# Reading a nanobody interface on acylphosphatase

The target was an acylphosphatase from Negativicutes, a small enzyme of a family that hydrolyses acyl phosphates. Its site combined two loops with neighbouring helical surfaces. All structures and binding effects described here were inferred by computation, not observed in experiments.

Target sequence: MKRLFAQAYGRVQGVGFRYFVQSAAKKYGLSGWVKNMSDGSVTMEVQGDAPKLDSLFAEIKKGNVFIKVARIDTKSINIVDGDNGFDIKY

Starting nanobody: QVQLVESGGGLVQAGGSLRLSCAASGRTSSILAMGWFRQAPGKEREFVAVVDFRDGSTDYAHSVKGRFTISRDNAKNTVYLQMNSLKPEDTAVYYCAVAARIRRGSVEGYWGQGTQVTVSS

Predicted structure:
Amino acid sequence: MKRLFAQAYGRVQGVGFRYFVQSAAKKYGLSGWVKNMSDGSVTMEVQGDAPKLDSLFAEIKKGNVFIKVARIDTKSINIVDGDNGFDIKY
Amino acid sequence: QVQLVESGGGLVQAGGSLRLSCAASGRTSSILAMGWFRQAPGKEREFVAVVDFRDGSTDYAHSVKGRFTISRDNAKNTVYLQMNSLKPEDTAVYYCAVAARIRRGSVEGYWGQGTQVTVSS
């Protein structure tokens, strides 16, 4: 169990990226949130089992027809007790 | 493994409206999102709109926000683009796109053949 903060850059706003992350996180049983930033980047916090986190970030880096991630920075942060679900923040 | 069939393009006067539709078929065990891109002559293909097929949340290119509305019909794996207040600069080939989770858990993207939208002044 670990929690990561991440910031993604590239074609990541206006292309459905936040719902892509939310959908993948829910599939892997991960909790946290994702938010668009005013500088055009997207930040997130994601918590769960380490192999599932690896799977999530592999999908993020791959992107899809809508999404092109040029760079993503990650940092380990403290676990949030009782964290449940994965939300899109505004 | 996913086929997309687009319809609804055509010629319309500025200020008019068109409705595009796109149906997905094939191995669509989990569609995550469907949406639209467009490409004008000599320009790069650009994002227009997308809808999340699980919760219905949407996002739009700033150039179309307030004028275009994307919607979905999950039972038919179909997405619609209602285009109102059309301008000559909306003239482009409109491509449907889908992001779908396939049997091995990977997310794959598929494109339609495109439908021409022409807005005359």

Numbering runs sequentially along each chain, without an antibody scheme. Substitutions were always in the binder, and each variant was compared with the incumbent, the best design so far. Initially, binder A33, F37, F47, V50, A97 and A99 surrounded target F66.

## 1. Positions 55 and 109

This variant changed D to Q at position 55 in CDR2, which had no stable contact, and G to L at position 109 in CDR3, which grazed target V65. Of the two designs, neither was predicted to be the clearly better binder, so the incumbent stayed.

The pose shifted and L109 packed against target N64 and F66, while Q55 remained unengaged. The added contacts brought no evident benefit.

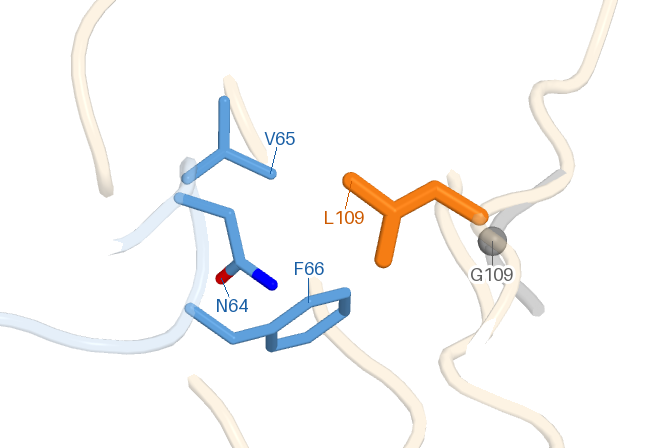
G to L at position 109 near target N64, V65 and F66, with the old binder overlaid on the new pose (old side chain gray, new orange, target blue). Here and below, any dashes link polar atoms that lie close in one sampled model; a bond that most other predictions lack is treated as absent in the text.

## 2. Positions 99, 106 and 107

CDR3 received A to M at position 99, S to T at position 106 and V to M at position 107. A99 had touched target N64 and F66, V107 had touched N64, and S106 had no lasting partner. On this prediction, binding would be about the same, and nothing was kept.

In a shifted pose, M99 retained the same partners, T106 found none, and M107 traded N64 for target F20. The flexible methionines seemed merely tolerated.

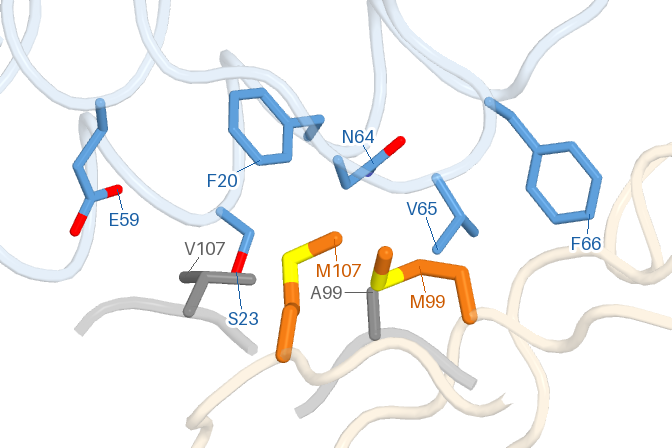
A to M at position 99 and V to M at position 107, near target F20, N64 and F66.

## 3. Positions 33, 52 and 55

The substitutions were A to G at position 33 in CDR1, D to R at position 52 and D to Y at position 55. A33 had rested on target F66 and D52 on target Y19, while D55 was free. Together they rendered the binder less potent in the prediction and were discarded.

No reliable pose emerged. Losing a methyl group beside F66 or placing positive charge near target R18 could each have hurt.

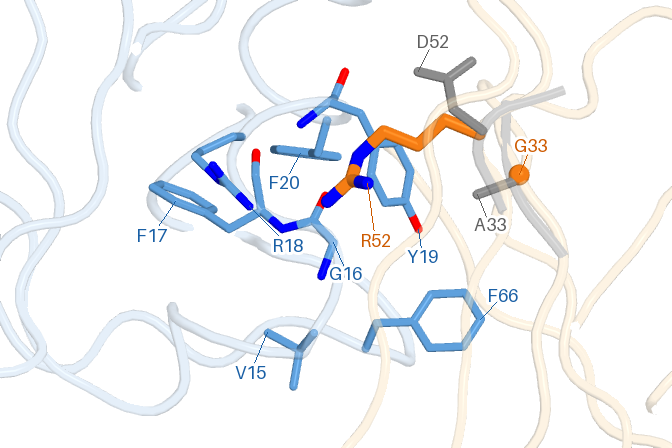
D to R at position 52 and A to G at position 33, overlaid on the earlier pose near target R18, Y19 and F66.

## 4. Position 35

The only substitution was G to I at position 35 in CDR1, where glycine had just reached target F66. Here is what it did: it lowered predicted affinity, and the incumbent remained.

The complex could not be modelled confidently. Glycine has no side chain, and isoleucine probably filled space that the F66 ring needed.

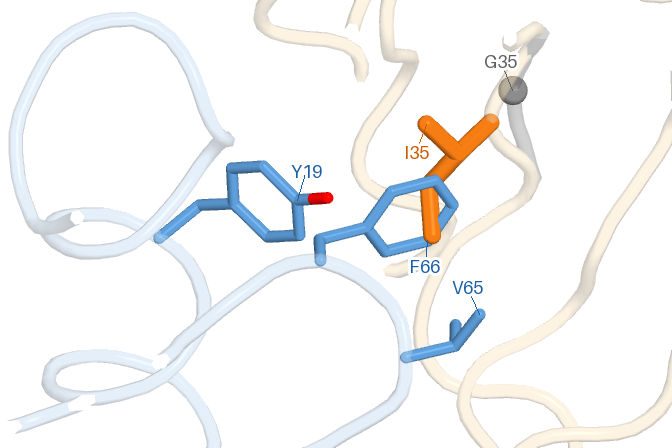
G to I at position 35, overlaid on the earlier pose near target V65 and F66.

## 5. Positions 35, 105 and 107

This variant combined G to I at position 35, G to E at position 105 and V to A at position 107. G35 had brushed target F66, G105 had brushed target K27 and E59, and V107 had packed against target N64. Against the incumbent, it lost on predicted affinity and was dropped.

Its pose was uncertain. I35 had already been unfavourable alone, so little could be learned about the other substitutions.

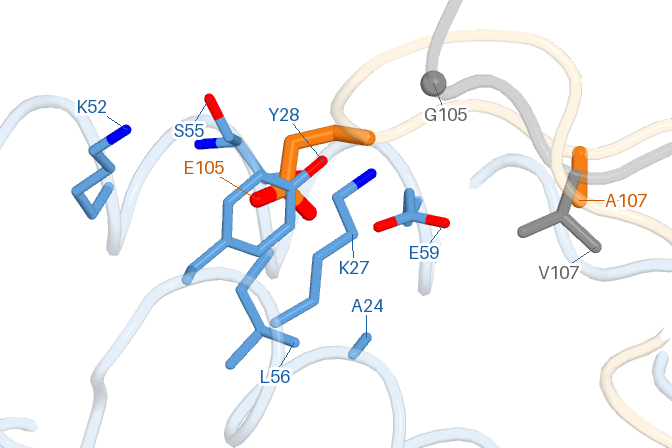
V to A at position 107 and G to E at position 105, overlaid on the earlier pose near target K27 and E59.

## 6. Positions 97 and 109

Next came A to H at position 97 in CDR3 and G to P at position 109, which had touched target F66 and, faintly, V65 respectively. Of the two designs, the better predicted binder was the incumbent.

The variant had no dependable pose. Histidine may have crowded F66, or proline may have restricted the loop backbone.

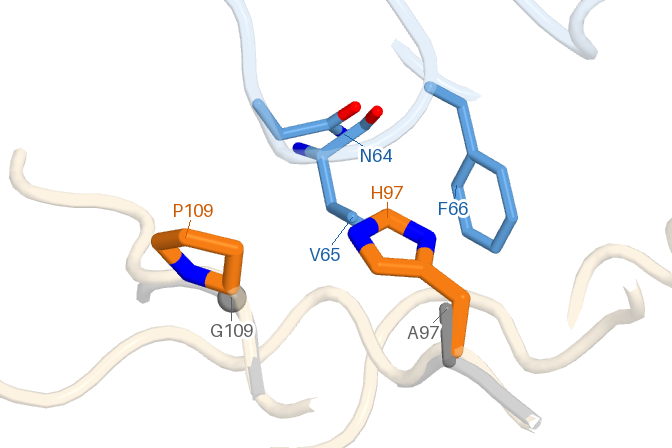
A to H at position 97 and G to P at position 109, overlaid on the earlier pose near target N64, V65 and F66.

## 7. Positions 57 and 97

S to I at position 57 in CDR2, which had skimmed target Y19, accompanied A to I at position 97, against target F66. On this prediction, binding would be weaker, so neither was retained.

The pose was again unresolved. Both larger residues at position 97 had accompanied losses, suggesting limited room, although neither was tested alone.

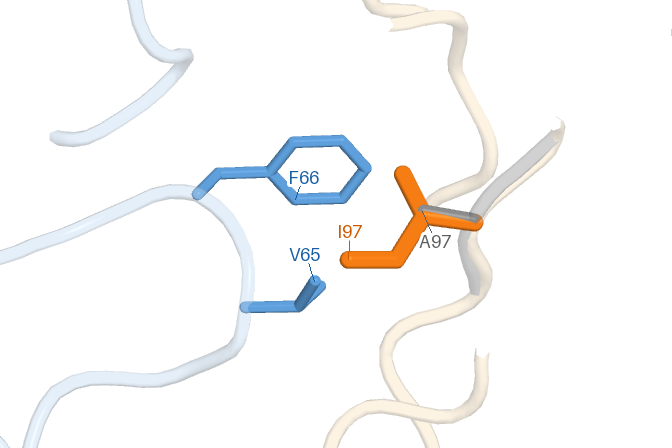
A to I at position 97, overlaid on the earlier pose near target V65 and F66.

## 8. Positions 32, 57 and 101

The substitutions were L to I at position 32 in CDR1, S to G at position 57 and R to I at position 101 in CDR3. L32 and R101 had lacked stable contacts, and S57 had skimmed target Y19. The set rendered the binder more potent in the prediction, and this variant became the incumbent.

Both isoleucines packed against Y19, while G57 lay lightly against target G14. Covering the aromatic ring with nonpolar side chains plausibly helped, but individual contributions were unknown.

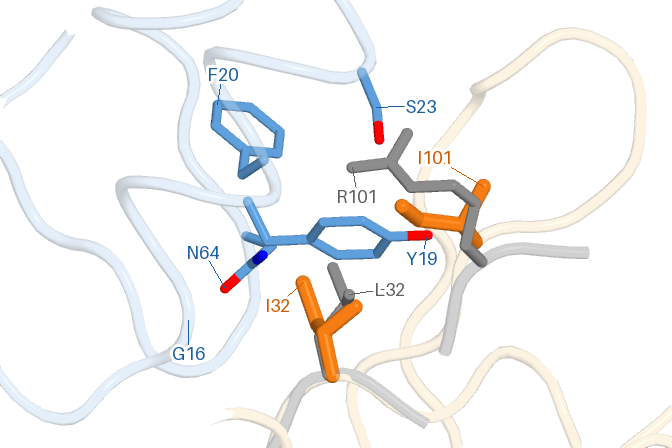
L to I at position 32 and R to I at position 101 near target Y19 and F20, with the old binder overlaid on the new pose.

## 9. Positions 50 and 59

CDR2 received V to R at position 50, which had packed against target V15 and F66, and D to Q at position 59, which had grazed target R11 and Q13. The pair sharply lowered predicted affinity and was rejected.

No trustworthy pose was found. The likelier cause was the long, charged arginine in a nonpolar cluster.

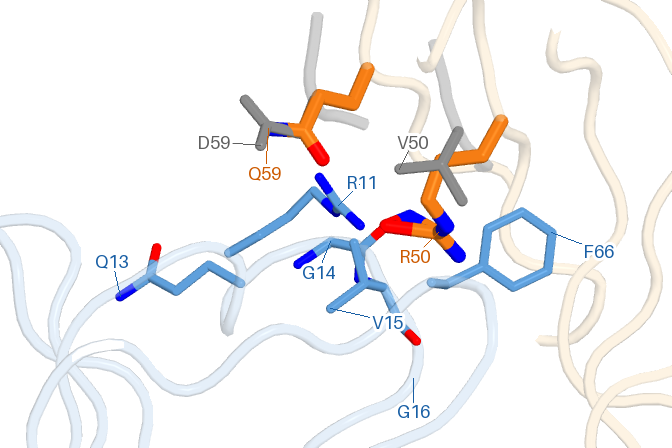
V to R at position 50 and D to Q at position 59, near target R11, V15 and F66.

## 10. Positions 104 and 107

This variant changed R to S at position 104 in CDR3, marginally touching target K27, and V to T at position 107, then packed against target F20 and N64. It won on computed affinity and replaced the incumbent.

T107 kept the F20 contact, S104 still grazed K27, and binder S106 gained a hydrogen bond to K27. Removing a positive charge near that lysine may have helped, as may threonine's hydroxyl near N64.

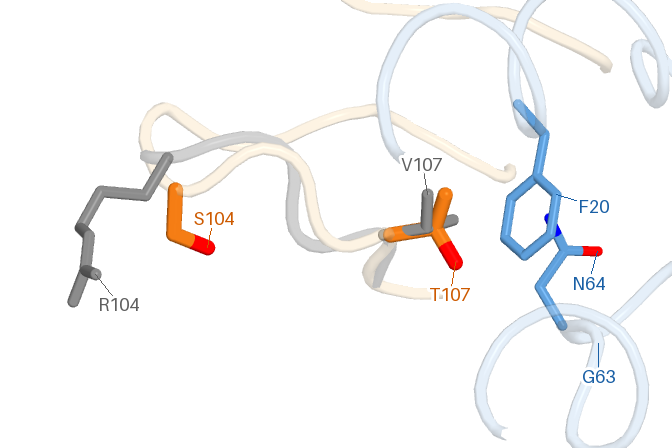
V to T at position 107 and R to S at position 104, with target F20, G63 and N64.

## 11. Position 109

G to D at position 109 replaced a residue that had only brushed target V65. Of the two designs, the variant was by far the better predicted binder, and it became the incumbent.

D109 packed against target N64 and V65 and hydrogen-bonded to the V65 backbone, while binder T107 gained packing against N64. A short acceptor side chain probably anchored this loop in a way the earlier leucine and proline could not.

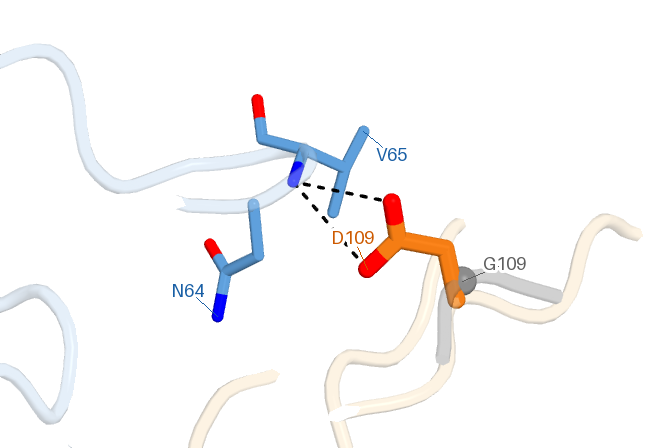
G to D at position 109, beside target N64 and V65.

## 12. Positions 53, 59 and 102

The substitutions were F to W at position 53 in CDR2, D to Y at position 59 and I to T at position 102 in CDR3. Only D59 had a stable contact, by now packing against target R11. On this prediction, binding would be stronger, and all three were carried forward.

Y59 reached both R11 and target V15, while W53 and T102 stayed unengaged. The ring's broader surface was a plausible explanation, though it was not isolated.

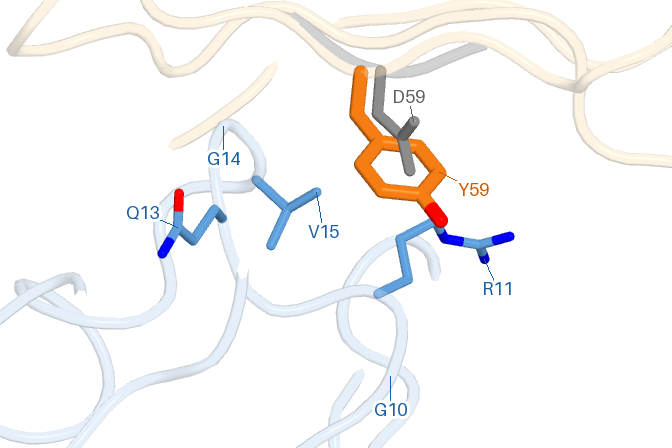
D to Y at position 59, near target R11 and V15.

## 13. Positions 57, 99 and 107

This variant combined G to T at position 57, A to Y at position 99 and T to L at position 107. G57 had grazed target G14, A99 had touched target F66, and T107 had packed against target F20 and N64, by now also hydrogen-bonding to N64. The set rendered the binder much less potent in the prediction and was discarded.

The pose shifted. T57 packed against target Q13 and G14, and Y99 added contacts including a hydrogen bond to N64, but L107 kept only F20. Binder A33 and F47 lost F66, and binder D52 lost its bond to the target G16 backbone. The new contacts apparently came at the expense of more valuable ones.

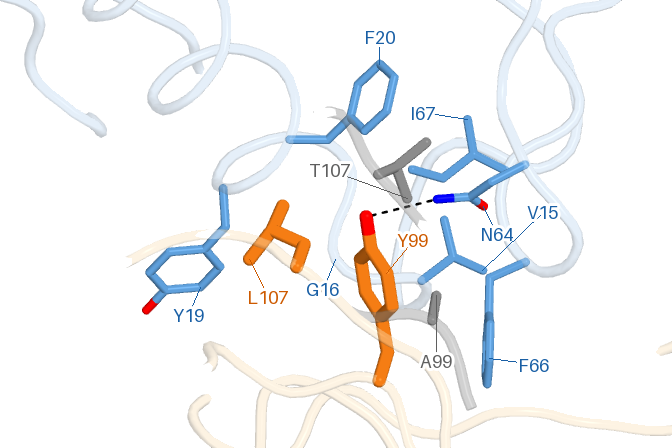
A to Y at position 99 and T to L at position 107, near target G16, F20, N64 and F66.

## 14. Position 58

T to V at position 58 in CDR2 altered a residue in slight contact with target Q13 and G14. It left predicted affinity essentially unchanged, and the incumbent stayed.

V58 still grazed G14, although binder Y59 lost target V15. The threonine hydroxyl appeared dispensable.

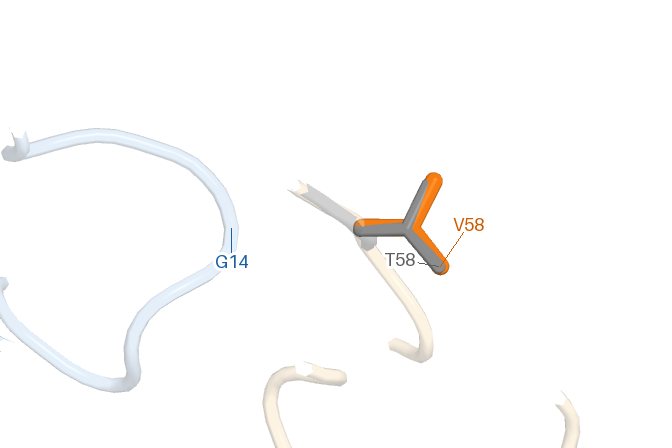
T to V at position 58, beside target G14.

## 15. Position 52

The substitution was D to Q at position 52. D52 had packed against target G14, shared a backbone-to-backbone hydrogen bond with it, and bonded to the target G16 backbone. Against the incumbent, the variant lost heavily on predicted affinity and was dropped.

Q52 bonded to the target V15 backbone instead and packed against V15 and G16. Despite some gains elsewhere, binder D55 lost its salt bridge to target R18, I101 left target S23, and S106 lost its bond to target K27. The longer, neutral side chain probably fitted this loop less well.

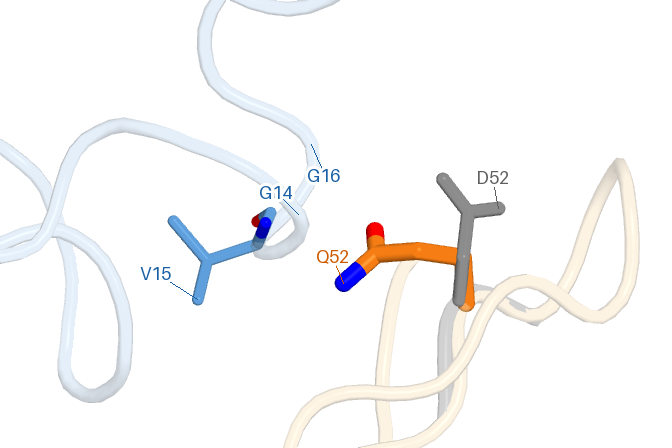
D to Q at position 52 near target G14, V15 and G16, with the old binder overlaid on the new pose.

## 16. Position 58

T to Y at position 58 replaced the threonine that skimmed target Q13 and G14. Neither design was clearly the better predicted binder, so the incumbent remained.

Y58 made the same faint contacts, and binder Y59 again lost target V15. This side chain probably pointed away from the interface.

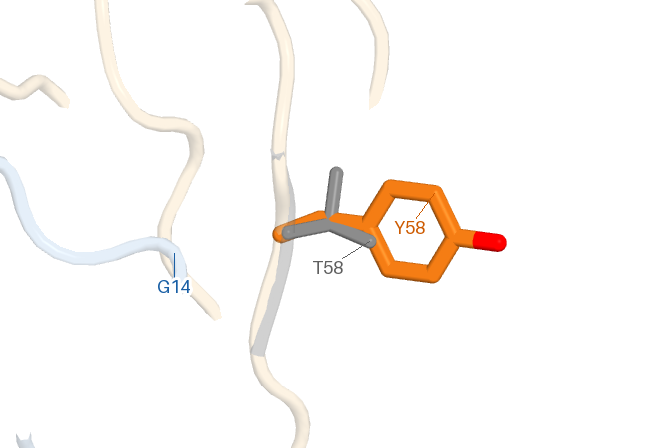
T to Y at position 58, beside target G14.

## 17. Positions 52 and 101

D to N at position 52, which had bonded to the target G14 and G16 backbone, accompanied I to V at position 101, by then packed against target S23. On this prediction, binding would be much weaker, and neither was kept.

N52 only grazed G14 and G16, V101 only grazed target Y19, and binder S106 and T107 lost their hydrogen bonds. Asparagine nearly matches aspartate in size, so this result and the glutamine one together suggested that the charge mattered, although V101 may have contributed.

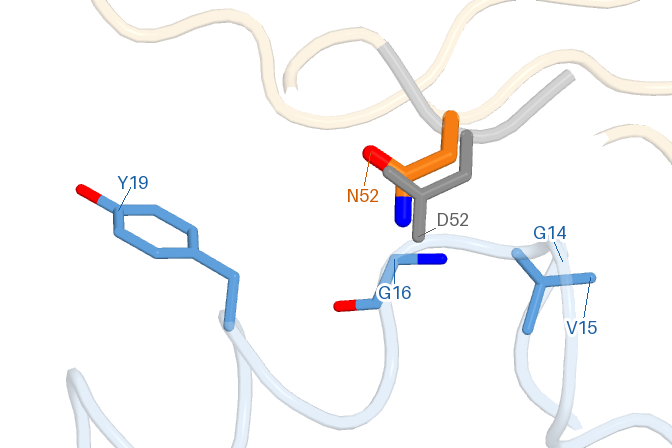
D to N at position 52, near target G14, V15, G16 and Y19.

## 18. Positions 35 and 107

The substitutions were G to W at position 35, at the edge of target F66, and T to I at position 107, which had packed against target F20 and hydrogen-bonded to target N64. They rendered the binder far less potent in the prediction and were rejected.

No credible pose remained. Tryptophan probably obstructed F66, as isoleucine seemed to at position 35, and I107 lacked the hydroxyl for bonding to N64.

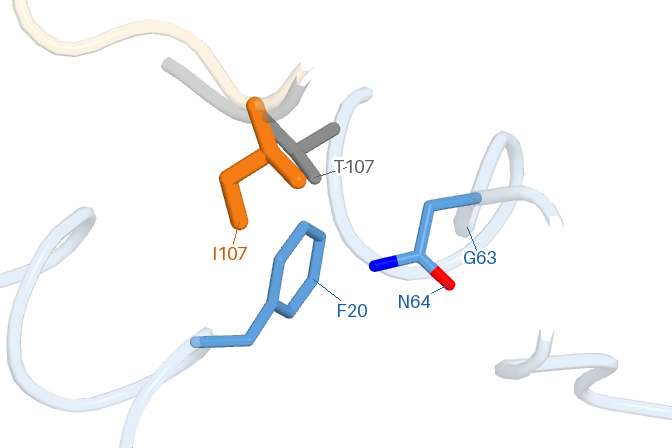
T to I at position 107, overlaid on the earlier pose near target F20, G63 and N64.

## The best design and what the target wants

Variant 12 was the best overall, with a confidently modelled interface and far better predicted binding than the start. It accumulated I32, W53, G57, Y59, I101, T102, S104, T107 and D109.

Final sequence: QVQLVESGGGLVQAGGSLRLSCAASGRTSSIIAMGWFRQAPGKEREFVAVVDWRDGGTYYAHSVKGRFTISRDNAKNTVYLQMNSLKPEDTAVYYCAVAAITRSGSTEDYWGQGTQVTVSS

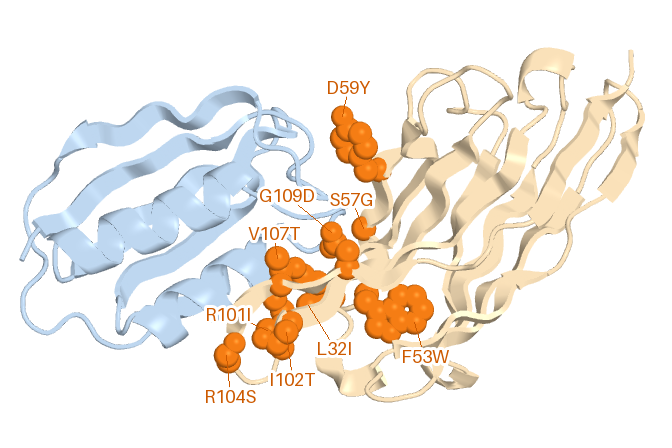
The final complex, with the target pale blue, the binder pale orange and side chains differing from the start as orange spheres.

The predictions favoured a nonpolar pocket around target F66, built from binder F37, F47 and V50, small alanines at positions 33, 97 and 99, and glycine at position 35. Around it, they favoured short polar residues: binder D52 and D109 against the target backbone at G16 and V65, the best-supported choices, and T107 against target F20 and N64. With less certain individual value, binder Y59 covered target R11 and V15, I101 met target S23, and D55 and S106 paired with target R18 and K27. Position 58 tolerated both replacements tried.

The predictions argued against bulk at position 35 and neutral amides at position 52. From combined substitutions only, they also cautioned against enlarging position 97, charging position 50, placing tyrosine at position 99, or replacing T107 with a purely nonpolar residue.